# Reading a nanobody interface with an ArsR family regulator

The surface this nanobody covers on its target, an ArsR family transcriptional regulator from Pseudomonadota, has two main parts. One is a helix near the N-terminus that mixes hydrophobic and charged side chains. The other is the end of a later helix and the loop that follows it, where backbone groups are available for hydrogen bonds.

Target sequence: MSKTFTDRLREDRRLVLLRLLSEQPGYRANSSNLHAGLYALGIAATRDDVTTDLHWLREQSLVRLESLPEVPDLTIASITSRGDDVVRGIAIVPGVRRPGPR

Starting nanobody: QVQLQESGGGLVQAGGSLRLSCTTSGRTSSIAFMSWFRQAPGEEREFVGAINRHLGWTYYADSVKGRFTISRDNAKNTFYLQMNSLKTEDTAVYYCAAAAAVLSYDEEAFKYWGQGTQVTVSS

This is the structural model for those sequences.
Amino acid sequence: MSKTFTDRLREDRRLVLLRLLSEQPGYRANSSNLHAGLYALGIAATRDDVTTDLHWLREQSLVRLESLPEVPDLTIASITSRGDDVVRGIAIVPGVRRPGPR
Amino acid sequence: QVQLQESGGGLVQAGGSLRLSCTTSGRTSSIAFMSWFRQAPGEEREFVGAINRHLGWTYYADSVKGRFTISRDNAKNTFYLQMNSLKTEDTAVYYCAAAAAVLSYDEEAFKYWGQGTQVTVSS
Repeated sequence: MSKTFTDRLREDRRLVLLRLLSEQPGYRANSSNLHAGLYALGIAATRDDVTTDLHWLREQSLVRLESLPEVPDLTIASITSRGDDVVRGIAIVPGVRRPGPR
Repeated sequence: QVQLQESGGGLVQAGGSLRLSCTTSGRTSSIAFMSWFRQAPGEEREFVGAINRHLGWTYYADSVKGRFTISRDNAKNTFYLQMNSLKTEDTAVYYCAAAAAVLSYDEEAFKYWGQGTQVTVSS
């Protein structure tokens, strides 16, 4: 049996998070903006899903994360050069959708 | 409100091809995911495939991968299911479904549904 549809949606979401960051001035965004950006592209996710994915992406060295003590449910993410390589299809990281042509 | 109407169903011989259409109307600008499901008599409705029309990404059930292709014509508010190399087990009522955003491909994730079109594949 191939990957579950939940697994594929998670991999898709992770690629879109990286893509959204790569398209931002300064290559960074907060988790609330990322959550809204996913929805605009047809990807529903909870705020916990976004946070979980951001921490997973950090563990893979694809993003850096900052938090603000006064706003504990807001995470600021910055894409790394390795994360940008994944967006461009140069690097392959299991758990992130591979970008297709176009 | 969004309305969906399937068309293009019919009788076809095994090994043949058929193209289904799903035309959307109403407030279609809010719709990002469009999907095909099918239901054979006495069975549960099953996912066939989907397209995210913003990202252009398509998704297929293993049973149809390589044989079925989903495409869209945004100018006509229509999306298509091209079915090739048809088998008798593809016989079912085919439904199109739509959602603004999805967390899963379960049928509960889709808010809008068409009435269905019958596809019958004879041996």

Numbering runs sequentially along each chain, without an antibody scheme. All structures and outcomes are computed rather than measured, with each change judged from a predicted interface. Every candidate is built on and compared with the template, the best design so far.

## CDR3 on the target loop, CDR2 on the helix

What happens when p.Ala101Ile puts a larger, branched side chain into the binder's CDR3?

Result: The change is computed to be strongly unfavorable. Ala101 nestles against target Tyr39, Gly42 and Ala44, whereas the isoleucine candidate has no reliable predicted placement. The site probably has too little room for it.

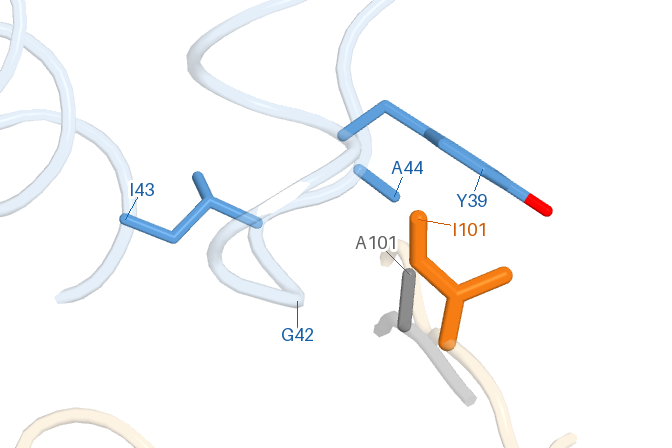
Binder change p.Ala101Ile, with the old side chain gray, the new one orange, and target Tyr39, Gly42, Ile43 and Ala44 blue. Each close-up shows one of several predicted models, with close polar atoms joined by dashes; a bond that most other predictions lack is treated as absent in the text.

How does p.Trp57Leu + p.Val102Trp fare?

Result: The pair is predicted to diminish binding sharply. In the template, Trp57 lies across target Asp12, Leu15, Val16 and Arg97, while Val102 hydrogen-bonds, backbone to backbone, with target Gly42 and Ala44. The candidate's binding mode is uncertain, and neither change can be blamed alone.

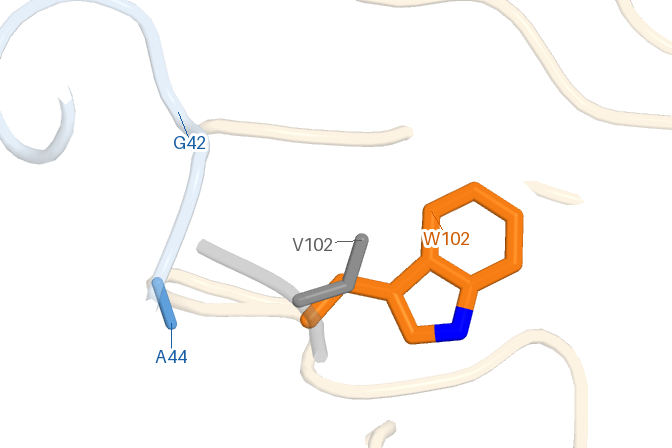
The p.Val102Trp change near target Gly42 and Ala44, with the candidate overlaid on the template's pose.

What about p.Ala101Leu, which branches farther from the backbone than isoleucine?

Result: It is computed to be strongly unfavorable. Alanine's fit against the target loop again gives way to an ill-defined complex, suggesting that bulk matters more here than the branch point.

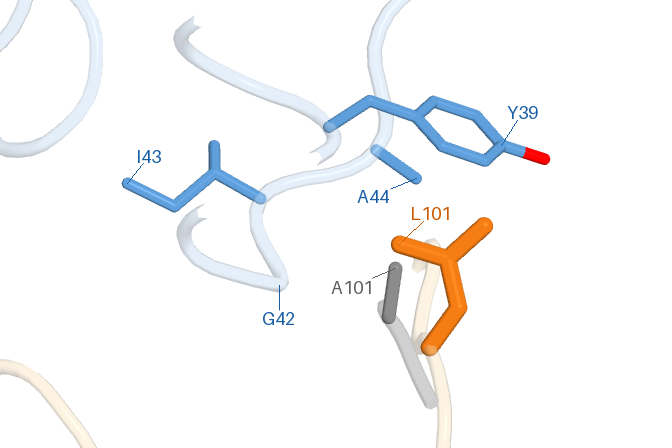
The p.Ala101Leu change beside target Tyr39, Gly42, Ile43 and Ala44.

What does the smaller aromatic ring of p.Trp57Phe do?

Result: Predicted binding is about the same, so the template stays. Phenylalanine retains target Asp12, Val16 and Arg97 but loses Leu15, while binder Leu55 gains contact with target Val16. A single flat ring seems enough to cover this patch.

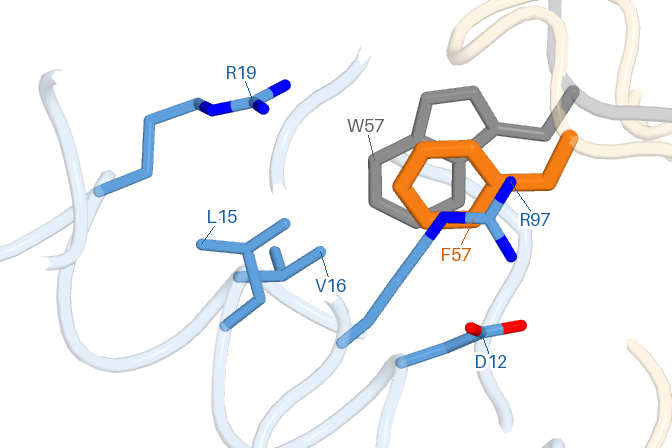
The p.Trp57Phe change among target Asp12, Leu15, Val16, Arg19 and Arg97.

And if serine enters both loops, in p.Trp57Ser + p.Leu103Ser?

Result: Together they are predicted to diminish binding greatly. The template has Trp57 on the helix and Leu103 against target Ala44 and Ala45, but the candidate cannot be placed with confidence. Loss of the ring is a plausible cause, though this pair does not isolate it.

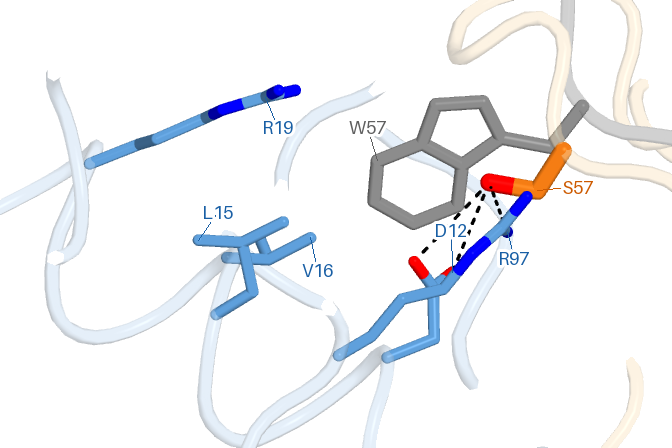
The p.Trp57Ser change with target Asp12, Leu15, Val16, Arg19 and Arg97.

How does the interface respond to p.Ala101Pro?

Result: The change is computed to be neutral and is not kept. Compact proline preserves alanine's contacts with target Tyr39, Gly42 and Ala44, consistent with a size limit. Binder Ala32, Leu55 and Tyr59 gain packing against target Gly42, Ile43 and Phe5, respectively. That may offset the loss of binder Val102's backbone hydrogen bonds and of the bond from binder Asp62 to target Ser2.

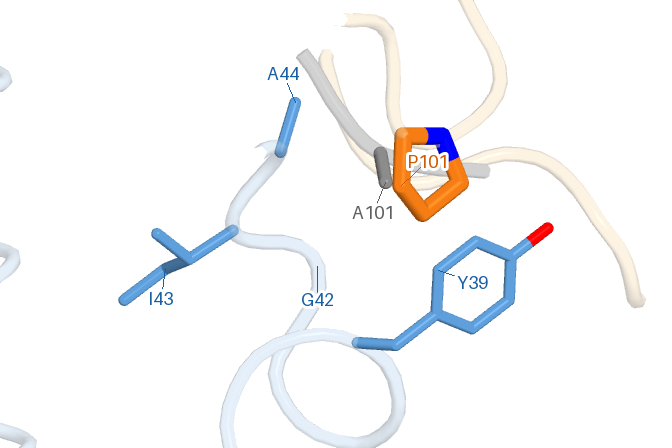
The p.Ala101Pro change beside target Tyr39, Gly42, Ile43 and Ala44.

What follows from removing a side chain with p.Ser104Gly?

Result: Binding is predicted to be essentially unchanged, and serine stays. Either residue only grazes target Leu9, so this side chain probably contributes little.

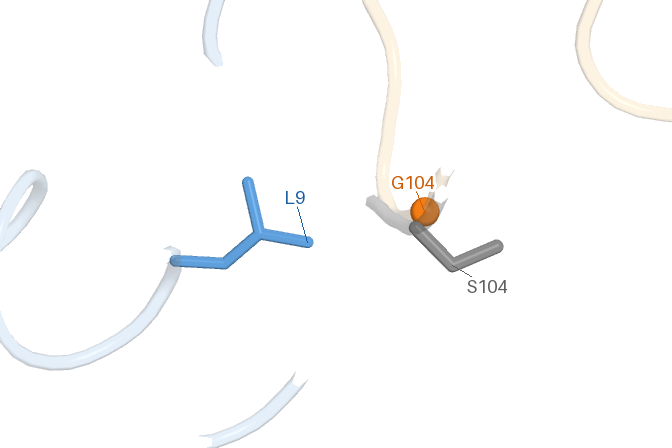
The p.Ser104Gly change near target Leu9.

## CDR2 around target Leu41

What is the effect of p.Leu55Val + p.Thr58Val?

Result: This combination is computed to be highly unfavorable. Binder Leu55 rests on target Leu41 in the template, while binder Thr58 has no consistent partner. With both valines, no dependable complex emerges, and their effects cannot be separated.

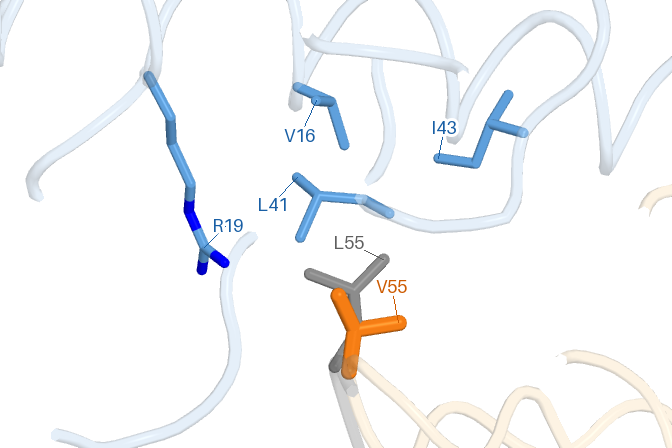
The p.Leu55Val change among target Val16, Arg19, Leu41 and Ile43.

What if p.Leu55Ile alters shape without altering size?

Result: This alone is predicted to diminish binding severely. Leucine's packing on target Leu41 gives way to an uncertain placement of the whole binder. Isoleucine and valine both branch next to the backbone, which may not suit this part of CDR2.

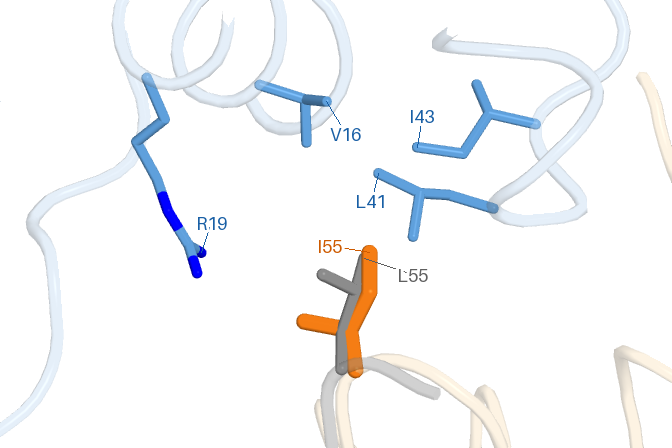
The p.Leu55Ile change among target Val16, Arg19, Leu41 and Ile43.

Where does p.His54Trp + p.Ala101His leave the design?

Result: It is computed to be unfavorable, and the starting design remains the template. There, His54 touches target Leu41 and Ala101 sits against the adjoining target loop; the candidate's contacts cannot be read reliably. Crowding at position 101 would fit the earlier results, but tryptophan may also contribute.

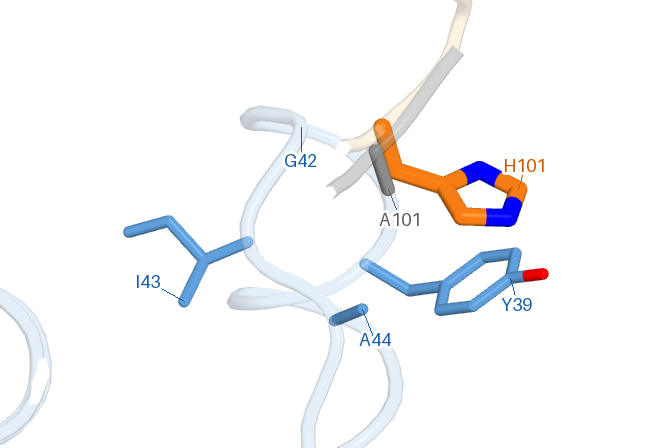
The p.Ala101His change beside target Tyr39, Gly42, Ile43 and Ala44.

## CDR3 and CDR1 around target Gly42 and Ala44

What does p.Leu103Ser do on its own?

Result: It is predicted to boost binding greatly, and this candidate becomes the template. Leucine touches target Ala44 and Ala45, whereas serine touches only Ala44. The contacts do not explain the gain, though a small polar residue may sit more easily here. The result also points to p.Trp57Ser as the likely liability in the earlier serine pair.

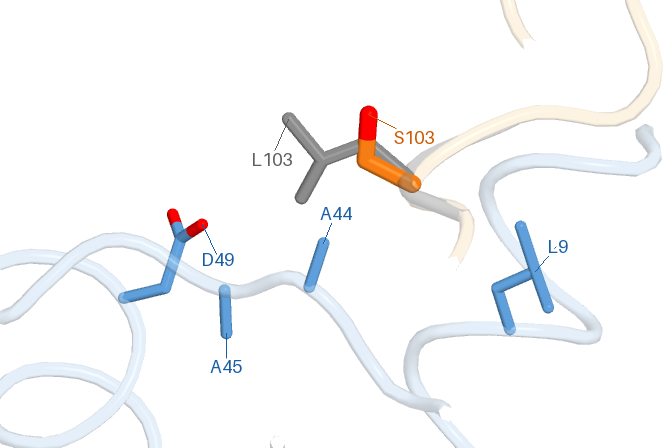
The p.Leu103Ser change with target Leu9, Ala44, Ala45 and Asp49.

Next door, how does p.Val102Met compare?

Result: Methionine is computed to be unfavorable. It reaches target Phe5 and keeps the backbone hydrogen bond to Gly42, but loses the one to Ala44. Binder Ala101, Ser103 and Tyr105 also lose their packing on target Tyr39, Ala44 and Leu9, respectively. The longer side chain may shift CDR3 out of position.

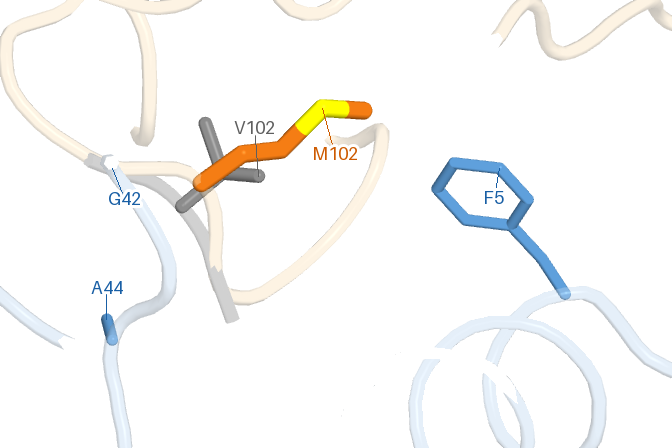
The p.Val102Met change near target Phe5, Gly42 and Ala44.

What comes of introducing hydroxyl groups with p.Ala100Ser + p.Val102Ser?

Result: The pair is predicted to diminish binding. Binder position 100 loses its faint contact with target Tyr39, and position 102 still bonds to target Gly42 but no longer to Ala44. Valine may help hold the backbone in register, although the two changes are not separated here.

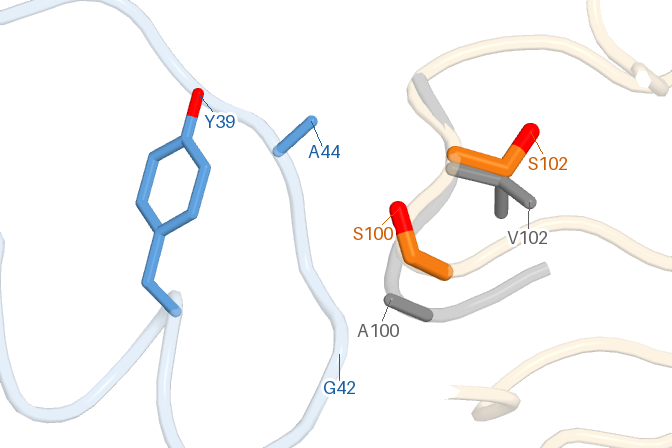
The p.Ala100Ser + p.Val102Ser changes with target Tyr39, Gly42 and Ala44.

Over in CDR1, what does p.Ala32Gly + p.Phe33Met do?

Result: The pair is computed to be strongly favorable and joins the template. Both positions merely brush target Gly42, before and after. Elsewhere, binder His54 gains a hydrogen bond to the backbone of target Ala40, and binder Ala100 now packs against target Tyr39. A slimmer, more flexible CDR1 may let its neighbors settle, but neither change can take individual credit.

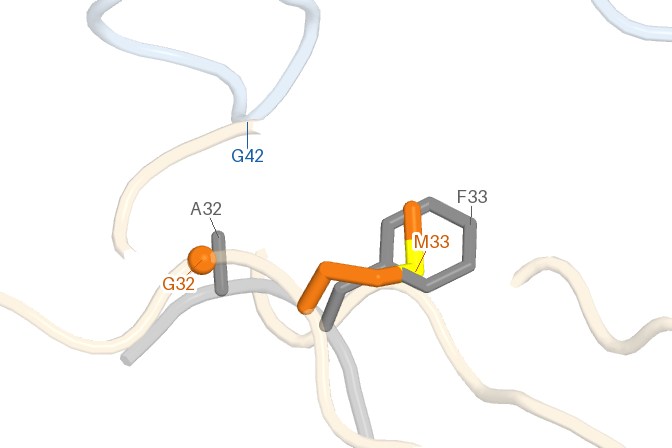
The p.Ala32Gly + p.Phe33Met changes near target Gly42.

How does an aromatic ring fare beside target Tyr39, in p.Ala100Phe?

Result: The computed effect is neutral, so alanine is retained. Both residues contact that tyrosine. Position 100 appears to have room for bulk without rewarding it.

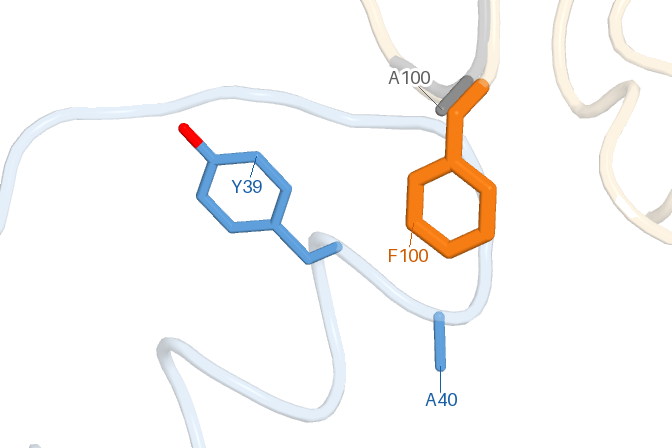
The p.Ala100Phe change beside target Tyr39 and Ala40.

## Binder rings against the target helices

What happens when p.His54Ala + p.Trp57Gln replaces two rings in CDR2?

Result: These changes are predicted to diminish binding steeply. Template His54 engages target Ala40 and Leu41, and template Trp57 spans target Asp12, Leu15, Val16 and Arg97. The candidate has no trustworthy docked arrangement, and either loss could be responsible.

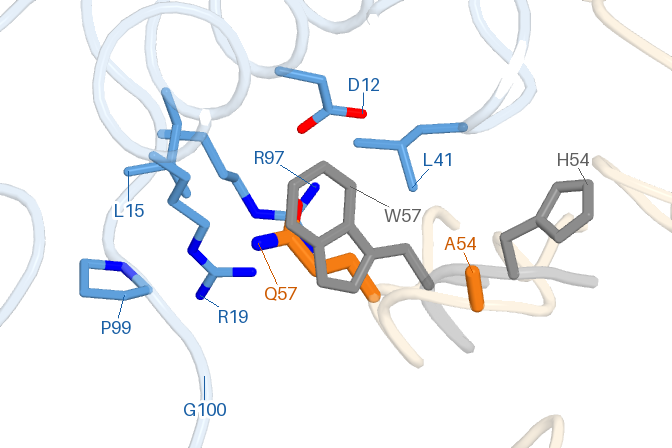
The p.His54Ala + p.Trp57Gln changes with target residues including Asp12, Leu15, Arg19, Leu41 and Arg97.

And what of p.Tyr105Phe, which removes a hydroxyl group?

Result: It is predicted to boost binding and is carried forward. The ring stays against target Phe5 and Leu9, and binder Tyr59 now reaches that leucine too. This hydrophobic patch plausibly prefers a ring with no polar group to accommodate.

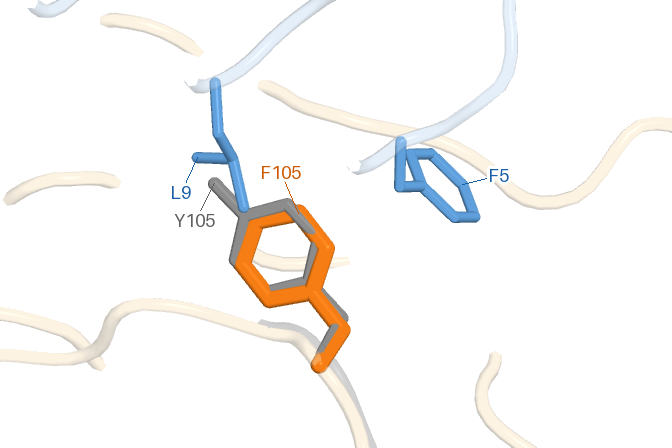
The p.Tyr105Phe change against target Phe5 and Leu9.

## The whole interface

The highest-ranked design carries p.Ala32Gly + p.Phe33Met + p.Leu103Ser + p.Tyr105Phe. It is computed to be far more favorable than the start, and its interface is predicted with confidence.

Final nanobody: QVQLQESGGGLVQAGGSLRLSCTTSGRTSSIGMMSWFRQAPGEEREFVGAINRHLGWTYYADSVKGRFTISRDNAKNTFYLQMNSLKTEDTAVYYCAAAAAVSSFDEEAFKYWGQGTQVTVSS

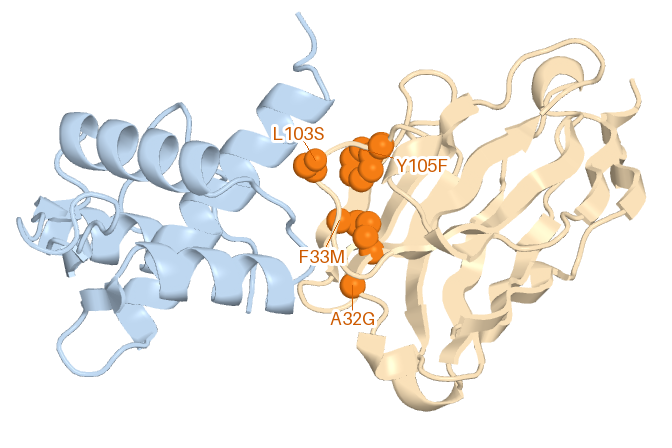
The final complex, with the target pale blue, the binder pale orange, and side chains that differ from the start as orange spheres.

So what does this target want? Along its N-terminal helix, the predictions favor aromatic side chains. Binder position 57 accepts tryptophan or phenylalanine, and phenylalanine is preferred to tyrosine at 105. Binder Phe47 covers target Phe5, and binder Tyr59 hydrogen-bonds to target Asp12, though neither is varied here.

Around target Ala40 and Leu41, binder His54 and Asn52 supply hydrogen bonds to the backbone. Leucine is favored at binder position 55, even though it is not a prominent contact in the final model.

At the target loop, the predictions favor a compact residue at binder position 101, serine over leucine at 103, and valine at 102, whose backbone pairs with target Gly42 and Ala44. In CDR1, they favor Gly32 and Met33 together.

They argue against bulk at 101, branching next to the backbone at 55, and methionine at 102. Non-aromatic residues at 57 also look best avoided, although that evidence comes only from paired changes.